The target is a protein disulfide oxidoreductase from Pantoea.

Target sequence: MLAVDWLRAPQLPADLAQQPLTTLQGEQSLAGLSASKPVLVYVWASWCGVCKLTTPVVAKLSQQGVPVVSVALRSGSDTQVTRWLAKKGLQGLAVNDARGELGQRWQIAATPTFIVLYQGRVVSTTSGWSSRWGLLLRLWWAEQFSG

Starting binder sequence: SIITKIKKIIIITAIIIIMMAIEAVMMYEDLEDIIDDFINDIDDDEELSEEEKRRKKRRLRKMKKRNKKKRKKEKKKAKKIIKKAIKIIKIALQ

Predicted starting complex, target first:
């Protein structure tokens, strides 16, 4: 898992955390959202087969209190994405990247992509399958060793 | 000293082994959540007859039972690995 993370990591822009992030719930920044606790950014798509497997895992994490920002890549209207997230029980903030502009800006090459941020810094990036424990470990690591 | 550095490497390696053993067991728990989500999606599939829905749900529930058996087996393996790793850490900390 961790070795695969290194091979599959997207080349994220250096200012990712400072970029304005238009969520369905309002304007935010990942720096602000990750200031006190690690935040999990989950980039997914409705056309992504692996995402069918990872979404219930991320949904469980969000229900257990993990701060999650989901990014829907080219997956429909705001209404469709909102309905999908509600059906899956995925809580937290949501960004609808309907035209894929954010995905291009972040150089997202694969879905799903998981980004862990703490105090405005990207701590961990991985693509493909990730388990709940693997994601929790990355979140824990962020808080312990990135301070 | 070289001995202190070797002890640190042993402790870090043992912790990694513990984390990997836990990860292996938790992957099966994730699979159970995935199966439950897929069962829920079957009810919304308008292209399936009610009989087809029942058949697919039965197959998924059987798969979930098999997964639970495998998870119990992997948990026993993980307990042994973790016990051994903890003993190694205790020895290195002396």

All the structures and outcomes described here are computed predictions, and none comes from an experiment.

What happens when I34W puts a tryptophan in the binder's first helix?

Predicted binding is reduced relative to the starting design, which serves as the reference until a variant improves on it. Neither version settles into a reliable position on the target, so contacts cannot explain the loss. The binder keeps Ile34.

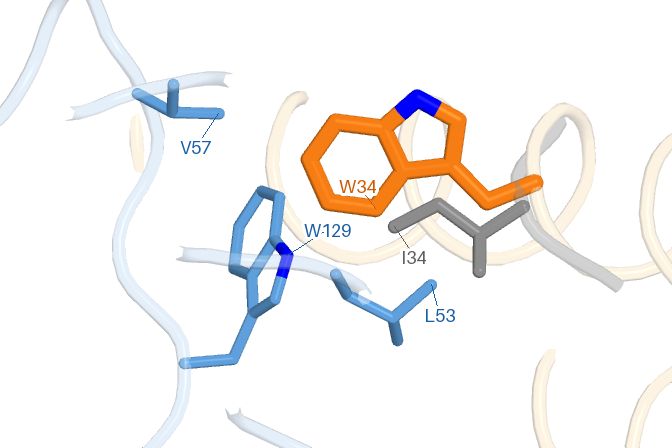
I34W is shown near target Leu53, Val57 and Trp129, with the old binder laid onto the new pose, the old side chain in gray, the new one in orange and target residues in blue. Throughout, dashed lines are the polar contacts of just the one model drawn; the text follows the consensus of the predictions, so the two can differ.

Does M19Q, earlier in the same helix, make a difference?

Predicted binding is essentially unchanged. Glutamine is about as long as methionine but ends in a polar amide. The binder's placement is uncertain with either residue, and the change is not kept.

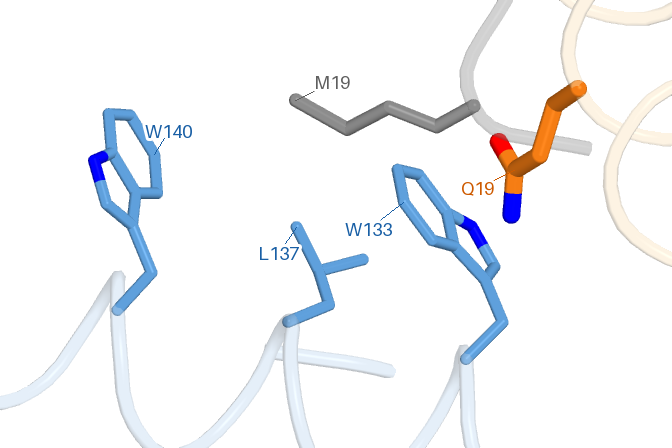
M19Q is shown with target Trp133, Leu137 and Trp140.

How does the binder fare with E29H?

This variant is predicted to bind more weakly. It trades a negative charge in the first helix for a mostly neutral ring, but without a trustworthy model of either complex, the loss cannot be traced to a contact. Glu29 stays.

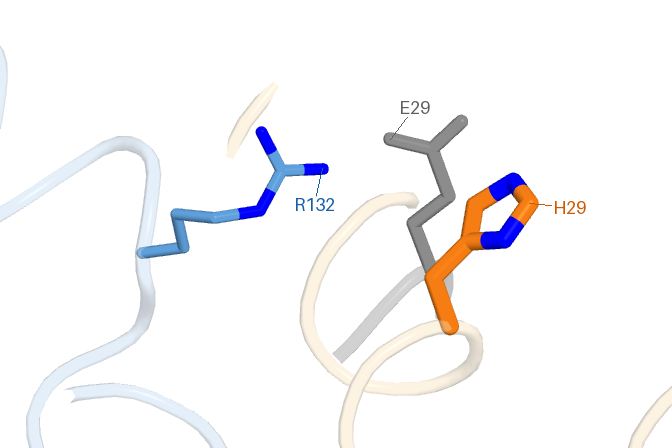
E29H is shown beside target Arg132.

What comes of shortening another binder glutamate with E23T?

The calculation has no clear preference between this variant and the reference. Replacing the acid with a small, neutral threonine leaves the binding position unresolved, and the starting design remains the reference.

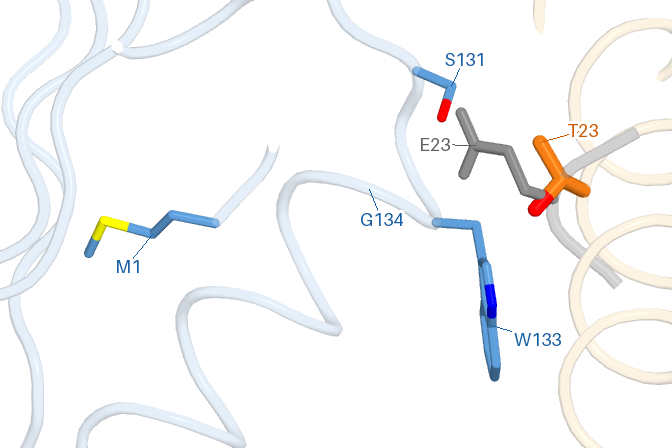
E23T is shown with target Met1, Ser131, Trp133 and Gly134.

What if D37E and D41S are made together?

Predicted affinity falls. One change lengthens an acidic side chain, while the other removes an acid a turn further along the first helix. There are no dependable contacts to compare, and neither change can be singled out as the cause. Both are dropped.

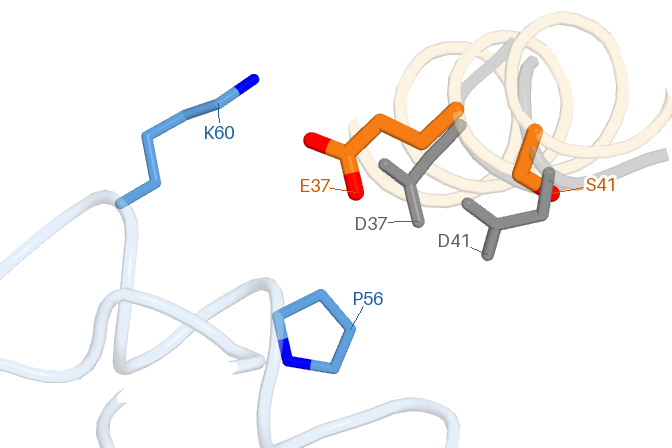
D37E and D41S are shown near target Pro56 and Lys60, with the old binder laid onto the new pose.

How does D41I do on its own?

It is disfavored by the calculation. Like the previous variant, it takes away the negative charge at binder position 41, which hints that the charge is useful. The complex is still too uncertain to show why, and Asp41 is retained.

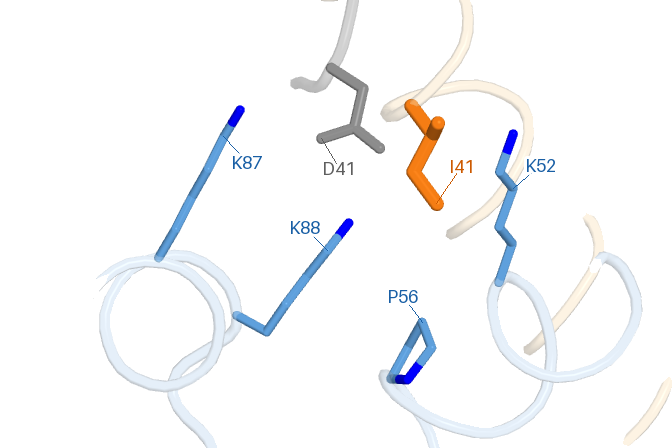
D41I is shown with target Lys52, Pro56, Lys87 and Lys88.

What does a histidine at position 23, E23H, do?

The variant is predicted to bind more tightly, and the binder now takes up a well-defined position with its first helix against the target. Where Glu23 has no partner that can be assigned, His23 rests against target Trp133. Since threonine at this position makes no difference, removing the charge is probably not enough. The likelier explanation is that the flat histidine ring suits the aromatic surface of the tryptophan. The E23H variant becomes the reference.

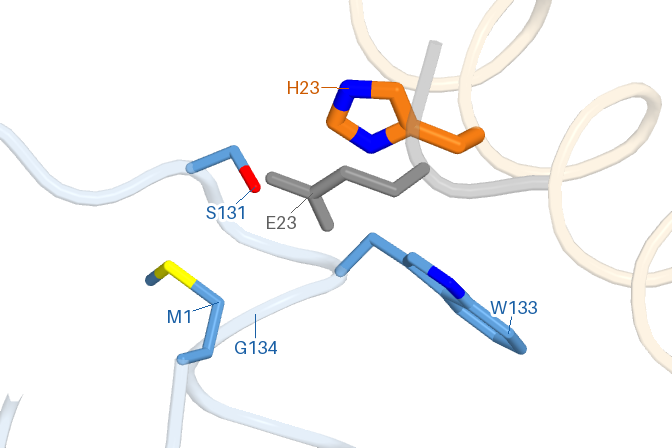
E23H is shown with target Met1, Ser131, Trp133 and Gly134.

With His23 in place, what is the effect of D41Q?

Predicted affinity falls sharply. In the reference, binder Asp41 forms salt bridges with target Lys87 and Lys88, neighbors on a helix. With glutamine there, the binder can no longer be placed reliably. An amide can form hydrogen bonds but cannot balance the charge of the lysines, so the acid appears to be an anchor. That reading also fits the earlier variants with serine and isoleucine here. Asp41 stays.

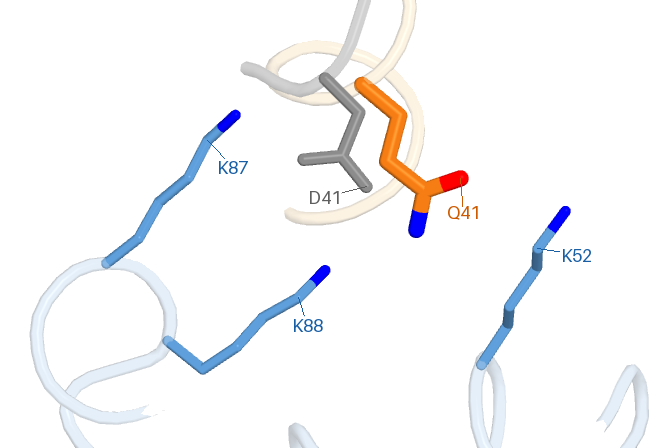
D41Q is shown with target Lys52, Lys87 and Lys88.

How does the calculation respond to I34F?

It strongly disfavors the change. Binder Ile34 sits against target Leu53 and Pro56, a nonpolar patch on a helix, and with Phe34 the complex loses its defined arrangement. Phenylalanine is hydrophobic too, so size or shape is the likely problem. Together with the result for tryptophan, this suggests that the patch accommodates a compact, branched side chain better than a large ring. Ile34 is kept.

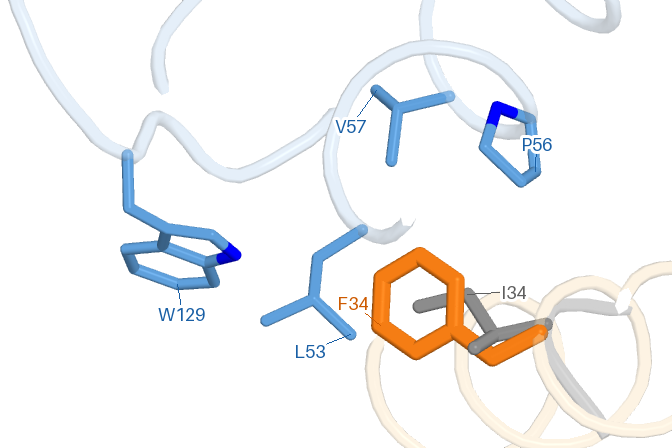
I34F is shown with target Leu53, Pro56, Val57 and Trp129.

What happens when D37S swaps an acid for a small hydroxyl side chain?

Predicted binding is greatly improved. Binder Asp37 lies against target Pro56 and Lys88 and forms a salt bridge with that lysine. Ser37 still touches Pro56 and hydrogen-bonds to Lys88 instead. Elsewhere, binder Ile34 gains contact with target Trp129, and binder Asp30 exchanges its packing against target Arg132 for a hydrogen bond to that residue's backbone.

The smaller side chain may let the helix seat itself better, which could be worth more than the lost salt bridge. D37S joins E23H in the reference.

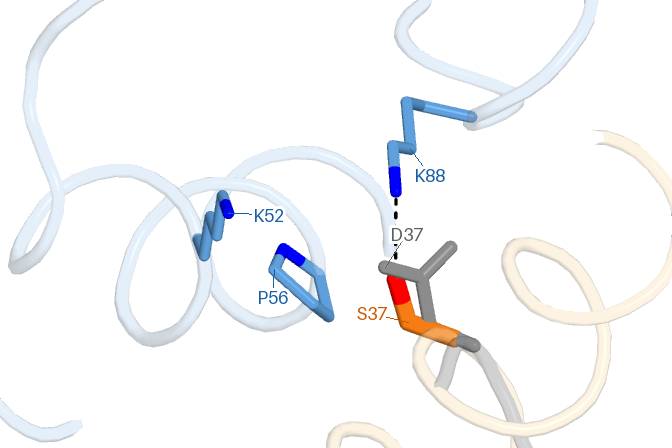
D37S is shown with target Lys52, Pro56 and Lys88.

Does M19Q matter now that the binder has a defined position?

Predicted affinity stays about level. Binder Met19 makes nonpolar contact with target Trp133 and Leu137, whereas Gln19 loses Leu137 but both touches Trp133 and hydrogen-bonds to it. Binder Met26 gains contact with target Leu136, binder Asp30 returns from its backbone hydrogen bond to packing against target Arg132, and binder Ile34 loses target Trp129. The gains and losses seem to cancel, and the reference keeps Met19.

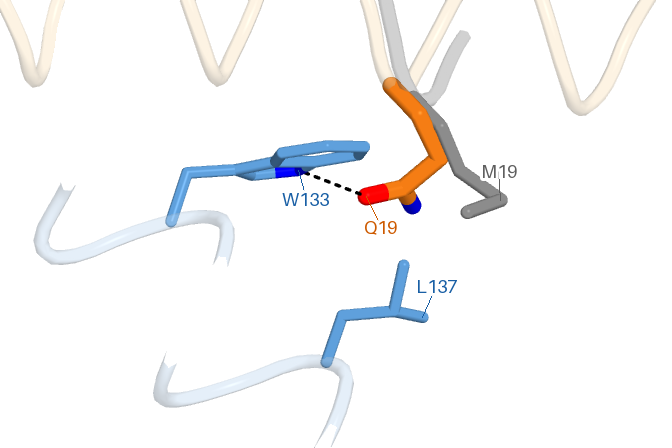
M19Q is shown with target Trp133 and Leu137.

What follows from placing a serine at position 29 with E29S?

Predicted binding is about the same. The salt bridge between binder Glu29 and target Arg132 gives way to a hydrogen bond from Ser29 to the same arginine. A neutral polar partner apparently serves about as well as a charged one here. The change is not carried forward.

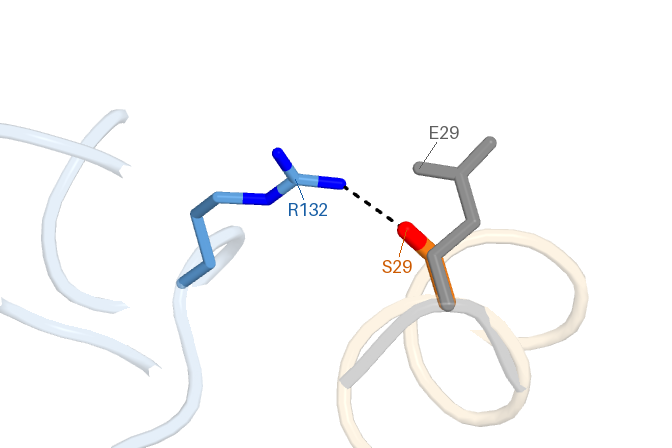
E29S is shown beside target Arg132.

And what about an isoleucine there, E29I?

This variant is predicted to bind more weakly. Ile29 only grazes target Arg132 and offers no polar group in place of the salt bridge. Binder Asp33 switches its own salt bridge from target Lys60 to Arg132, and binder Asp44 comes to lie against target Lys87, but these shifts evidently do not compensate. The contrast with serine suggests that position 29 needs a side chain well placed to make a polar contact with the arginine. Glu29 remains.

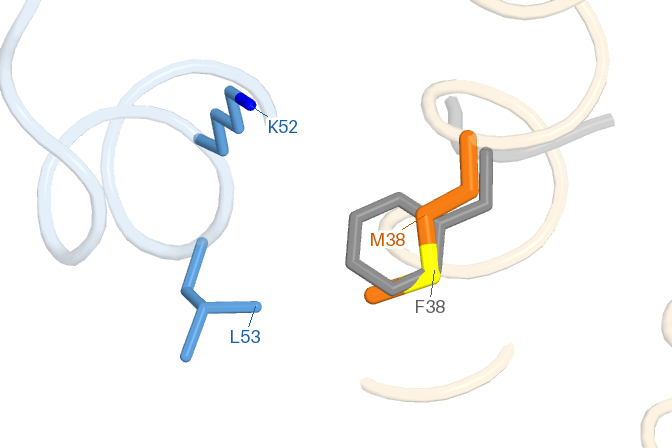
I29 is not the change pictured here: F38M is shown with target Lys52 and Leu53.

Where does F38M, the change at binder position 38, leave predicted affinity?

It falls. Binder Phe38 rests against target Leu53, while Met38 hardly reaches it. Binder Asp30 gains some packing against target Arg132, without making up the difference. The broad, rigid ring probably covers the leucine better than a slender, flexible chain does, so Phe38 is kept. An aromatic ring thus appears to suit position 38 even though it is disfavored a turn away at position 34.

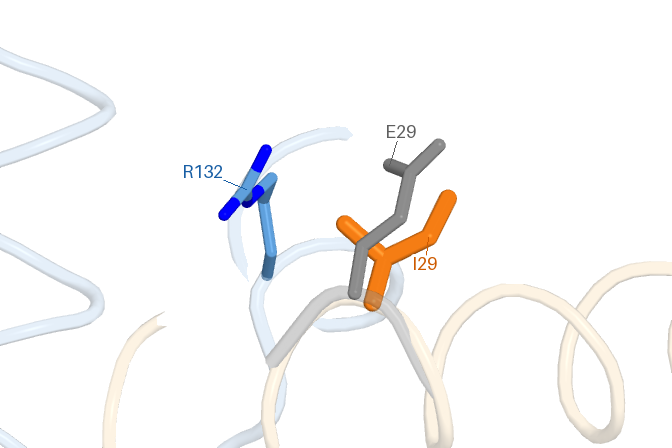
E29I is shown beside target Arg132.

What is the result of combining E29S with D33L?

Predicted binding is effectively unchanged. Ser29 again replaces the salt bridge to target Arg132 with a hydrogen bond. Binder Asp33 both touches target Lys60 and pairs with its charge, while Leu33 keeps only the packing. Binder Ile34 also loses contact with target Pro56. Giving up both acids at little cost suggests that their salt bridges matter less than those of Asp41. Neither change is adopted.

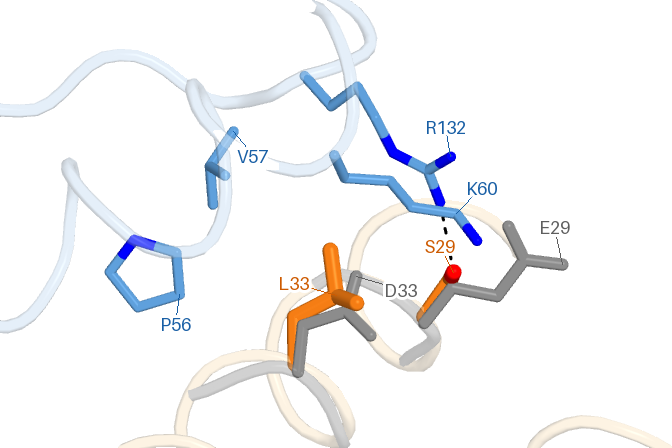
E29S and D33L are shown with target Pro56, Val57, Lys60 and Arg132.

How do N40K and N67T, in the binder's first and second helices, fare as a pair?

Predicted affinity rises. Like the asparagine it replaces, Lys40 lies against target Lys87 and hydrogen-bonds to its backbone. Position 67 makes no lasting contact with the target as either asparagine or threonine. Elsewhere, binder Ser37 gains a backbone hydrogen bond to target Lys88, and binder Met19 loses contact with target Leu137.

The added hydrogen bond may help, but the contacts do not clearly explain the gain, and neither change is tested alone. Both enter the reference.

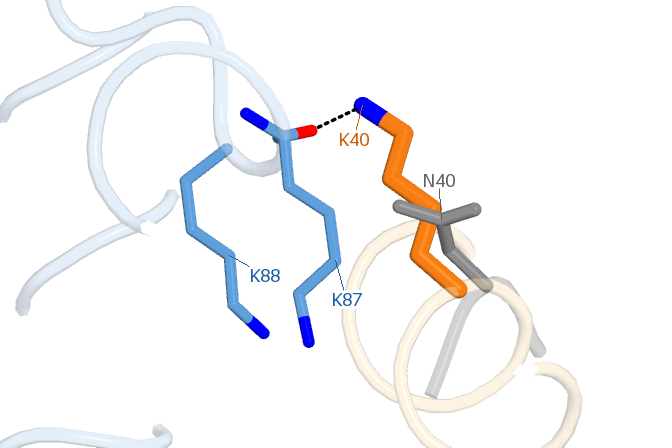
N40K is shown with target Lys87 and Lys88.

What does D33L do by itself in this reference?

The calculation rates the two designs about equally. The salt bridge from binder Asp33 to target Lys60 is replaced by leucine packing against the same lysine, and binder Ile34 again loses target Pro56. Lysine has a long hydrocarbon stem as well as a charged tip, which may be why either kind of partner will do. Asp33 is retained.

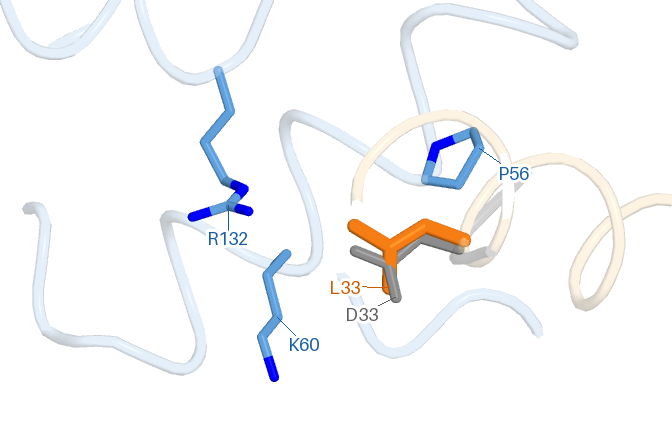
D33L is shown with target Pro56, Lys60 and Arg132.

How does M19Q behave alongside Lys40 and Thr67?

Once more, predicted binding is essentially unchanged. The packing of binder Met19 against target Trp133 becomes a hydrogen bond from Gln19. Binder Asp30 trades its hydrogen bond to the backbone of target Arg132 for packing, and binder Ile34 loses target Trp129. Position 19 seems able to meet the tryptophan in either way, and Met19 stays.

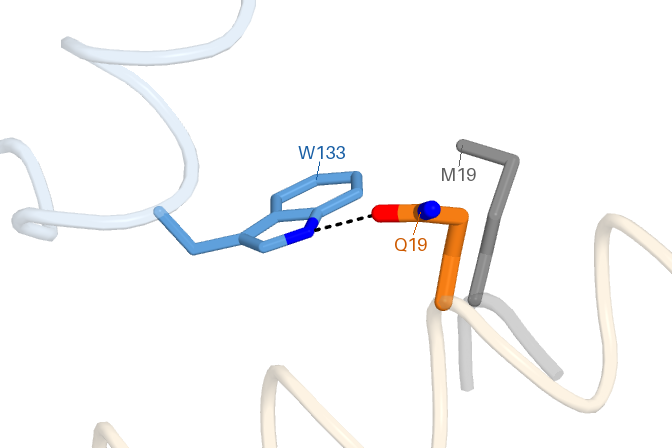
M19Q is shown beside target Trp133.

Which design comes out best overall?

It is the one carrying E23H, D37S, N40K and N67T. It is predicted to bind much more tightly than the starting design, and its interface is modelled with confidence.

Final binder sequence: SIITKIKKIIIITAIIIIMMAIHAVMMYEDLEDIIDSFIKDIDDDEELSEEEKRRKKRRLRKMKKRTKKKRKKEKKKAKKIIKKAIKIIKIALQ

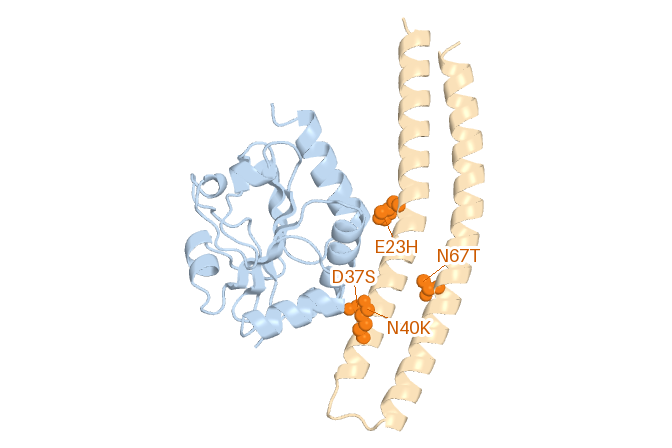
The whole final complex is shown with the target in pale blue, the binder in pale orange and the side chains that differ from the start as orange spheres.

What does this target want from a binder?

The predictions favor a helix that runs from target Trp133 and Arg132, across the nonpolar patch around Leu53 and Pro56, to Lys87 and Lys88. At the tryptophan end, they favor a histidine ring at binder position 23 over glutamate or threonine, with Met26 packing alongside and Asp30 engaging target Arg132. In the middle, they favor a compact, branched isoleucine at 34, a small serine at 37 and an aromatic phenylalanine at 38. At the lysine end, they favor an aspartate at 41, with binder Asp44 also pairing with target Lys87. Lys40 and Thr67 are favored as a pair, though their separate contributions are unknown.

Other binder positions allow some choice: methionine or glutamine at 19, glutamate or serine at 29, and aspartate or leucine at 33. The predictions argue against large aromatic rings at 34, methionine at 38, isoleucine or histidine at 29, and removing the charge at 41. They also caution against placing an acid opposite every target lysine, since at position 37 a small hydrogen-bonding side chain is strongly favored over the salt-bridging aspartate.